The target is a transcriptional regulator of the XRE family. The site considered here spans several short helices and their adjoining loops, and presents both nonpolar and charged side chains.

Target sequence: MQSVPPLKLSAARNNAGLTQKEAAEKLGISYQTLSQYERNPSGVKLGMLQKMSELYGIPIEFIFFK

Starting antibody Fv: VH: EVKLVESGGGLVKLGGSLKLSCAASGFTYNHDLISWVRQTPEKRLELVAAIDLLNDKIYYPDTVKGLFTISRDNAKNTLYLQMSRLKSEDTALYYCTRDSIYTSSSRFKSYWGQGTSVTVSS VL: DIVLTQSTSSLSASLGDRVTITCRASQDVYPFLSWYQQRPDGTVKLLIYYTIFLASGVPSRFSGSGSGTDYSLTITNLEQEDIATYFCQQSRGKFYLTFGGGTKLEIK

Here is the predicted structure of the unmutated complex.
């Protein structure tokens, strides 16, 4: 995997043109859960990051937090 | 394979109207962003309309808002650009583009048609 | 609007050369910067997306780099088929696409 500076999850969602409500519905979670993920991305599990990468149309490398 | 064929360009008088078509084949579902991009005689590229096929969210830059309208016919897999009150600055080669958005970097593709020419005469 | 400036409008180089084309954005667009090739016949092809990723079918002698407001496209081992005009394009905000003015590459 090519190492890149990460983006905020909210920036990736906004670039995809999705509101928190729209994104949460498509990810199968509550928008409160998505809001928590956006505030504290280091706790987001890889499976959810993969779903976000798919939904937002951005390579996972940009949203992978170490 | 995605192919895009634009049509409907031509010579039109100031203040006139034209309707451009973008026929697509090799459909890539959901996350596609389809755009109309024009290239002016000065070779500058400008977005004039975009639609997200997943959400039907549409964007027009201020320069054409209220003058151009994007629409689609899903049965024909065709998008349209209705242009109204045409001005000399609307003279350009009009491209239809389709961005296929997927979950990995290896799947991102951007397809451009060959363009259809619009000339607005005084 | 986000303005993209390609300060060099025309560039001449020899076959086999390394060339670098630059693009400056009026604000931070990272990583939403792409590069397109427009051939003399008008055909447009994506080369680089998200600053660094090579599009399918594009030779590895093309590469992209940059961050913040400063971006570059590098072509190594220049070939005759690389005669084209190169445009940068930003997609921050998905629908808010703007393009640089282009850099025409000529082989001398």
């Amino acid at each position: 995997m090519q190492s890149v500076p990460p983006l905020k999850l909210s920036a990736a969602r906004n670039n995809a043109g999705l509101t928190q409500k729209e994104a949460a519905e498509k990810l199968g979670i509550s928008y409160q859960t998505l809001s928590q993920y956006e505030r504290n991305p280091s706790g987001v599990k890889l499976g959810m990051l993969q779903k976000m990468s798919e939904l937002y149309g951005i390579p996972i490398e940009f949203i992978f937090f170490k | 394979e995605v192919k895009l064929v634009e049509s409907g360009g031509g010579l039109v008088k100031l203040g006139g109207s034209l309707k451009l078509s973008c026929a697509a084949s090799g459909f890539t579902y959901n996350h596609d962003l389809i755009s109309w991009v024009r290239q002016t005689p000065e070779k500058r590229l400008e977005l004039v309309a975009a639609i997200d096929l997943l959400n039907d969210k549409i964007y027009y830059p201020d320069t054409v808002k209220g003058l151009f309208t994007i629409s689609r016919d899903n049965a024909k897999n065709t998008l349209y650009l209705q242009m109204s009150r045409l001005k000399s600055e609307d003279t350009a080669l009009y491209y239809c583009t389709r961005d296929s958005i997927y979950t990995s970097s290896s799947r991102f593709k951007s397809y451009w048609g060959q363009g259809t020419s619009v000339t607005v005469s005084s | 609007d986000i303005v993209l400036t390609q300060s060099t409008s025309s560039l001449s180089a020899s076959l086999g050369d390394r060339v670098t084309i630059t693009c400056r954005a009026s604000q931070d667009v990272y990583p939403f910067l792409s590069w397109y090739q427009q051939r003399p016949d008008g055909t447009v092809k994506l080369l680089i997306y998200y600053t660094i990723f090579l599009a399918s079918g594009v030779p590895s002698r093309f590469s992209g780099s940059g961050s913040g407001t400063d971006y570059s496209l590098t072509i190594t081992n220049l070939e005759q088929e690389d005669i084209a005009t190169y445009f940068c394009q930003q997609s921050r905000g998905k629908f808010y696409l703007t393009f640089g003015g282009g850099t025409k590459l000529e082989i001398k």

Binder residues carry the prefix H: or L: for the heavy or light chain, and target residues carry none. Numbering is sequential along each chain. All structures and outcomes here come from a structural model and remain unverified by measurement.

At the start, light-chain loops lie against Leu7, Ile58, Pro59 and Phe62 and hydrogen-bond to Asn15 and Ala16. CDR-H3 meets Glu54, Gly57 and Pro59, while H:Lys57 forms a salt bridge with Glu22.

## Design 1: L:Y50H

L:Y50H, in CDR-L2, leaves the prediction essentially unchanged. Histidine keeps the tyrosine's packing against Ile58, Pro59 and Phe62 but loses its hydrogen bond to the Gly57 backbone, suggesting that the ring matters more than the bond. The start remains the running best.

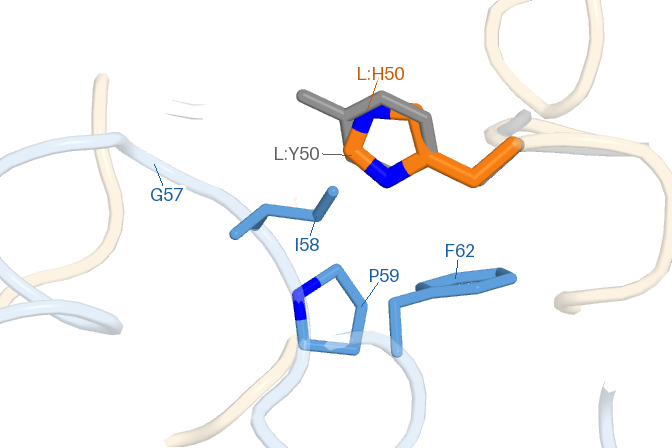
L:Y50H beside Gly57, Ile58, Pro59 and Phe62, with the old side chain gray, the new one orange and target residues blue. The close-ups each come from a single predicted structure, whose polar contacts are dashed; the text counts only contacts that most of the models share.

## Design 2: L:K94G

The calculation is indifferent to L:K94G in CDR-L3. Lysine rests on Ala16 and hydrogen-bonds to its backbone, whereas glycine makes a main-chain hydrogen bond with Asn15. One interaction may offset the other, and the substitution is not kept.

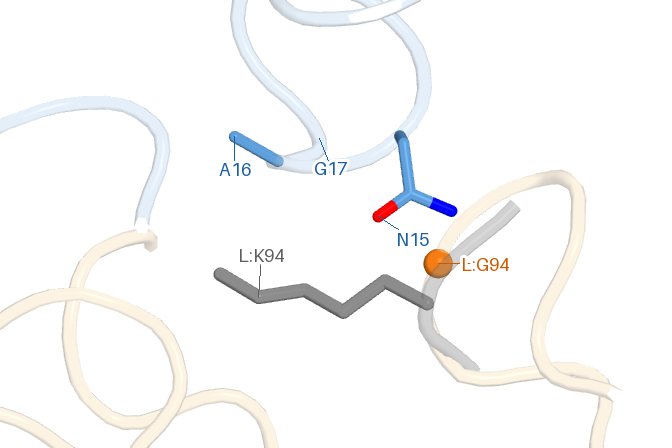
L:K94G with target residues Asn15, Ala16 and Gly17.

## Design 3: L:Y30D

L:Y30D brings a predicted loss. This CDR-L1 tyrosine lies against Pro5 and Phe62, and with aspartate the model cannot place the binder reliably. A short, charged side chain is probably a poor replacement for a ring on this nonpolar surface.

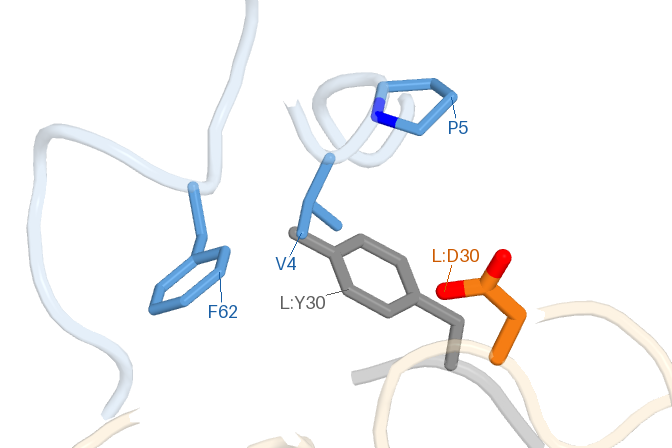
L:Y30D near the target's Val4, Pro5 and Phe62.

## Design 4: H:L54F

With H:L54F, the design is about as likely to bind, by the model, as the running best. The CDR-H2 leucine only grazes Lys26, while phenylalanine reaches both Lys26 and Leu55. The added packing brings no evident benefit, so leucine stays.

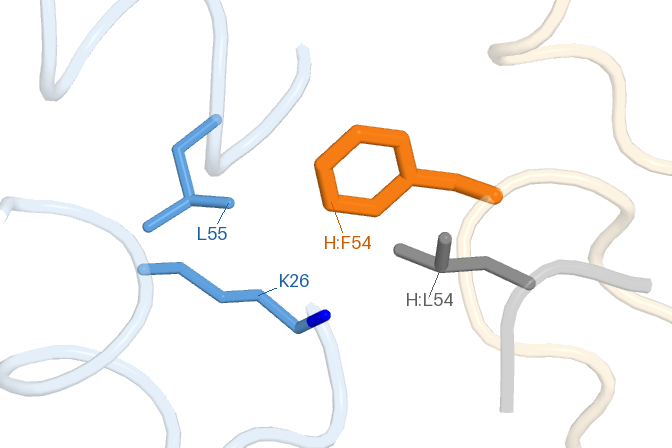
H:L54F with target residues Lys26 and Leu55.

## Design 5: L:R92T

L:R92T gives neither a predicted gain nor a loss and is set aside. Both residues only brush Asn15 from CDR-L3. A backbone hydrogen bond to Asn15 passes from L:Gly93 to L:Ser91, H:His31 meets Leu55, and L:Tyr30 leaves Phe62, changes that seem to balance.

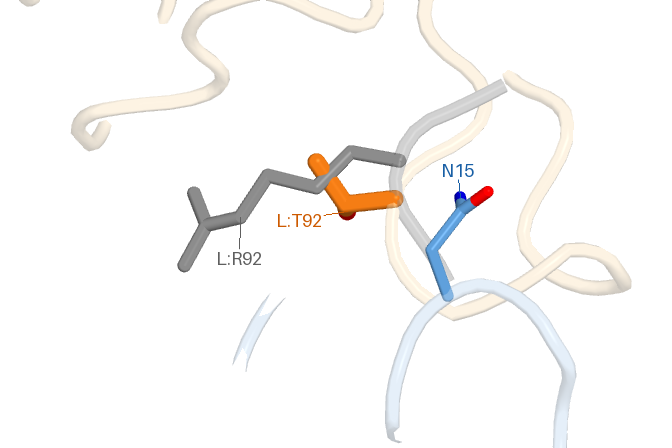
L:R92T beside the target's Asn15.

## Design 6: L:F32K

L:F32K is disfavored by the calculation. The CDR-L1 phenylalanine sits against Leu7, Asn15 and Ile58, and the lysine variant finds no dependable binding arrangement. The likely cost is trading aromatic packing for a charge between nonpolar side chains.

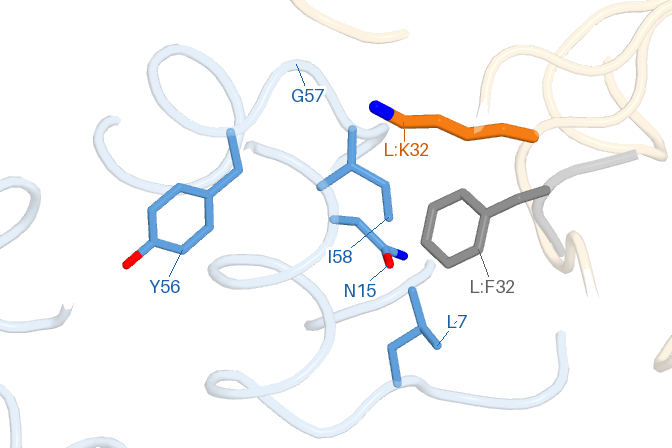
L:F32K among target residues including Leu7, Asn15 and Ile58.

## Design 7: H:L54E

The prediction hardly moves with H:L54E. Glutamate, like leucine, only skims Lys26, although the binder shifts and H:Lys57 loses its salt bridge to Glu22. Since aliphatic, aromatic and acidic residues fare alike, this position appears to contribute little.

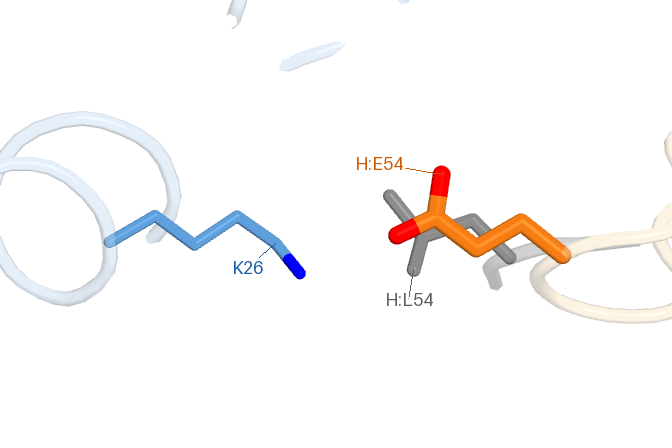
H:L54E beside the target's Lys26.

## Design 8: L:P31Q

L:P31Q makes the design less likely to bind, by the model. Proline in CDR-L1 contacts Leu7 and Phe62, whereas glutamine leaves the binder's placement uncertain. Its polar amide may be ill suited to neighbors whose side chains offer no conventional hydrogen bonds.

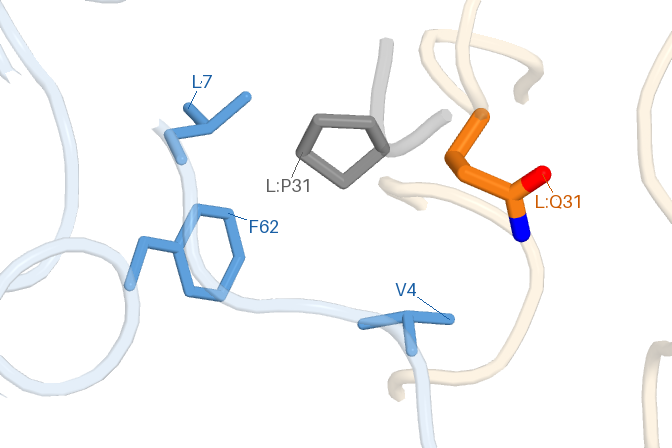
L:P31Q with target residues Val4, Leu7 and Phe62.

## Design 9: H:T103D

H:T103D, in CDR-H3, is neutral in the calculation and is not retained. Threonine rests against Glu54, but aspartate holds no lasting contact, and L:Tyr30 parts from Phe62. A new hydrogen bond from H:His31 to the Glu54 backbone may compensate.

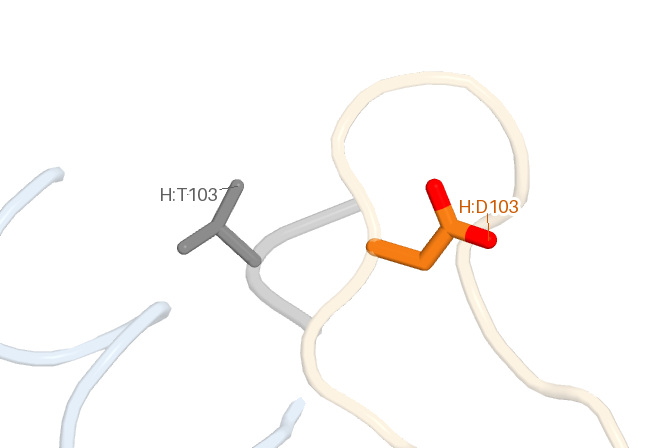
H:T103D, with the old binder superimposed on the new pose.

## Design 10: L:F32Y

No clear predicted change follows L:F32Y. Tyrosine preserves the contacts with Leu7, Asn15 and Ile58 and adds a hydrogen bond to Asn15, while H:Tyr102 meets Leu55. Set beside the lysine result, this suggests that the ring does the work. Phenylalanine stays.

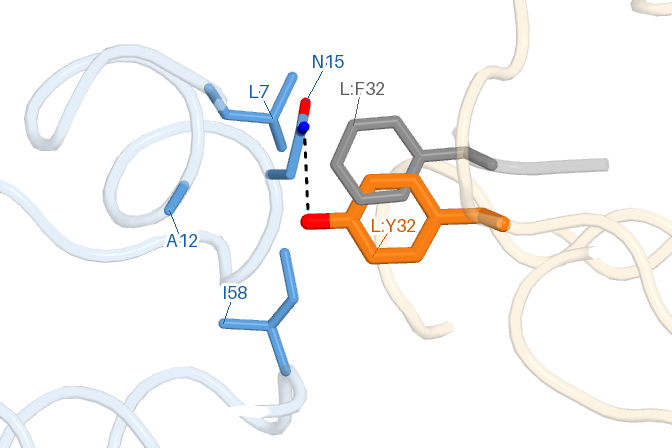
L:F32Y among the target's Leu7, Ala12, Asn15 and Ile58.

## Design 11: L:I52S

L:I52S is neither favored nor disfavored by the calculation. In CDR-L2, packing against Gln2 becomes a hydrogen bond to it, and either seems acceptable. The binder shifts, bringing H:Leu54 onto Leu55 while separating L:Tyr30 from Phe62 and L:Phe53 from Pro59. The start is still the running best.

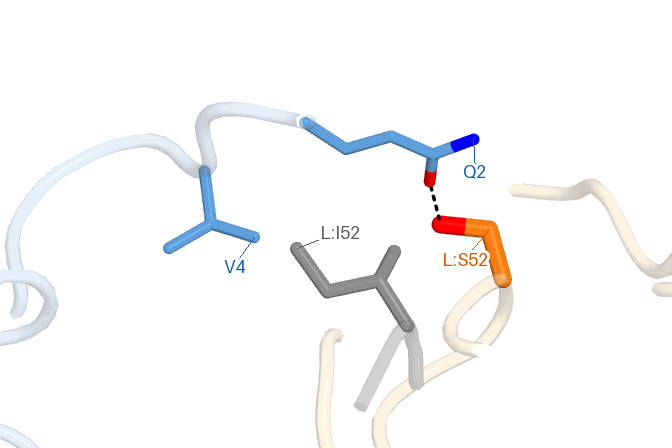
L:I52S near target residues Gln2 and Val4.

## Design 12: L:G93L

L:G93L produces a large predicted gain and becomes the running best. The CDR-L3 glycine hydrogen-bonds to Asn15 through its backbone, whereas leucine makes only glancing contact with Asn14, Asn15 and Gly17.

The binder also repositions. H:Asn55 meets Leu18, and H:Thr103 hydrogen-bonds to Glu54 and rests on Gly57, while L:Tyr30, L:Tyr50 and L:Phe53 lose contact with Phe62, Ile58 and Pro59, respectively. Leucine's own contacts do not explain the gain. Replacing a flexible glycine may restrict the loop and encourage a better overall fit.

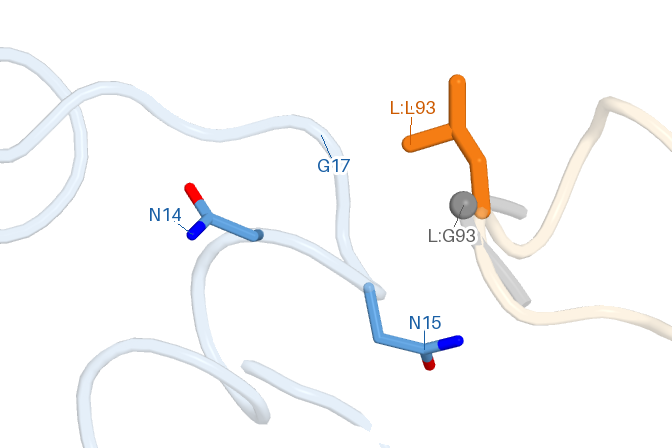
L:G93L beside the target's Asn14, Asn15 and Gly17.

## Design 13: L:S91M

Adding L:S91M to the new running best gives a predicted loss. Methionine keeps serine's backbone hydrogen bond to Asn15, and L:Leu93 settles against Asn14. However, H:Asn55 leaves Leu18 and H:Thr103 loses its bond to Glu54, so the extra bulk in CDR-L3 may disturb the heavy chain's seating. Serine stays.

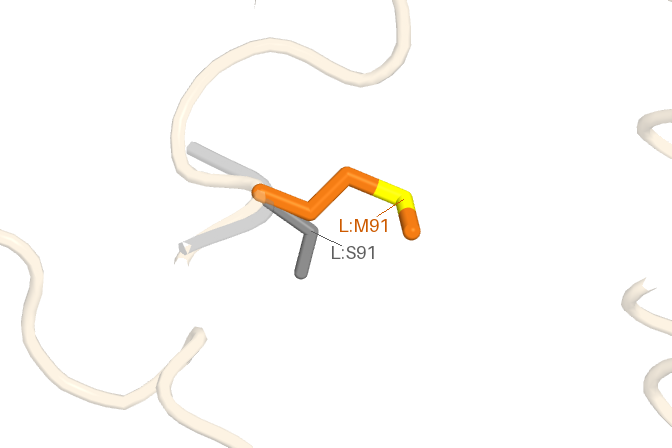
Close-up of the L:S91M substitution.

## Design 14: L:P31I

L:P31I is favored by the calculation and joins L:G93L in the running best. Like proline, isoleucine contacts Leu7 and Phe62, while neighboring L:Tyr30 moves from Pro5 to Ala11. Given the earlier loss with glutamine, the position appears to prefer nonpolar residues, and a branched side chain may fill it better than proline does.

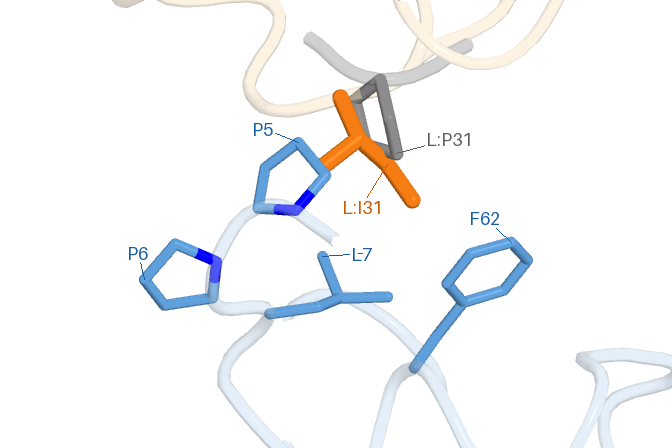
L:P31I with target residues Pro5, Pro6, Leu7 and Phe62.

## Design 15: L:F32D

With L:F32D, the design is far less likely to bind, by the model. The ring that spans Leu7, Asn15 and Ile58 is gone, and no reliable complex emerges. As with lysine, burying a charge is probably costly, and aspartate is also too short to replace the packing.

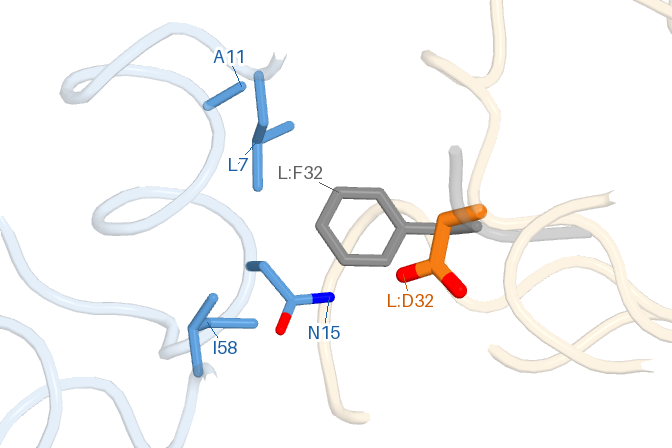
L:F32D laid onto the earlier design's pose, with the target's Leu7, Ala11, Asn15 and Ile58.

## Design 16: H:S106D

The calculation disfavors H:S106D. This CDR-H3 serine lies against Pro59 and hydrogen-bonds to Glu61, while aspartate keeps no stable contact, plausibly because Glu61 repels it. H:Thr103 also loses its packing against Ile58 and Pro59, as does L:Lys94 against Asn15. Renewed L:Tyr50 contacts with Gly57 and Ile58, and L:Leu93 resting on Asn14, do not make up the difference.

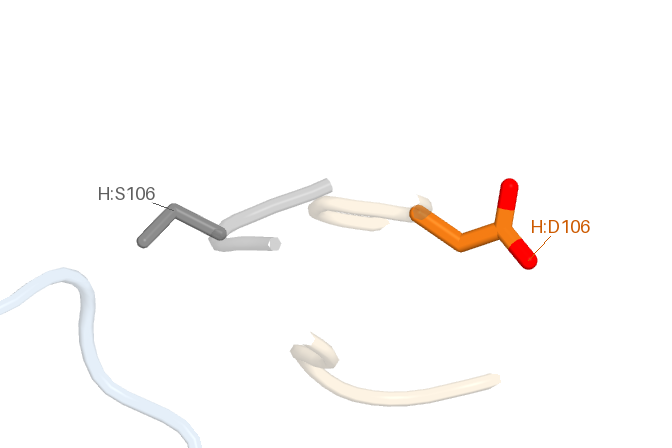
H:S106D, with the old binder superimposed on the new pose.

## The resulting design and the target's preferences

The best design overall combines L:G93L and L:P31I. It shows a large predicted gain over the start, and its interface is modelled with moderate confidence.

Final sequence: VH: EVKLVESGGGLVKLGGSLKLSCAASGFTYNHDLISWVRQTPEKRLELVAAIDLLNDKIYYPDTVKGLFTISRDNAKNTLYLQMSRLKSEDTALYYCTRDSIYTSSSRFKSYWGQGTSVTVSS VL: DIVLTQSTSSLSASLGDRVTITCRASQDVYIFLSWYQQRPDGTVKLLIYYTIFLASGVPSRFSGSGSGTDYSLTITNLEQEDIATYFCQQSRLKFYLTFGGGTKLEIK

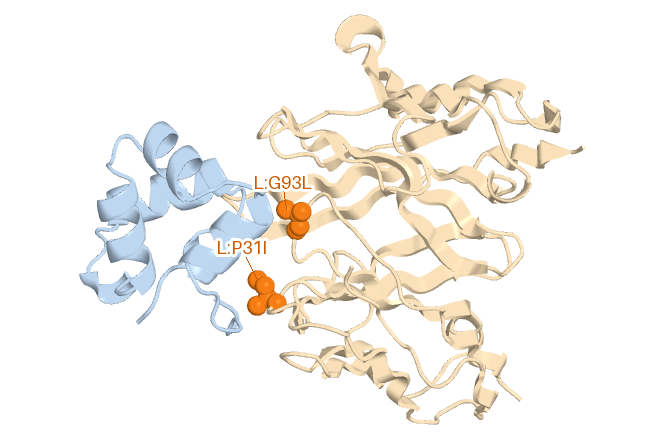
The final complex, with the target pale blue, the binder pale orange and the substituted side chains as orange spheres.

The predictions favor a nonpolar light-chain face over Leu7, Ile58, Pro59 and Phe62. This means aromatic rings at L:30 and L:32, isoleucine at L:31 and a ring at L:50, with L:Phe53 alongside. CDR-L3 holds Asn15 through the backbones of L:Ser91, L:Arg92 and L:Lys94, and fares better with leucine than glycine at L:93. On the heavy chain, H:Lys57 pairs with Glu22, H:Thr103 covers Gly57 to Pro59, and the small hydroxyl side chain of H:Ser106 suits Glu61.

In the starting background, the substitutions tried at H:54, H:103, L:52, L:92 and L:94 make little predicted difference. The calculation argues against charge at L:32, aspartate at L:30 or H:106, a polar amide at L:31, and the bulk of methionine at L:91.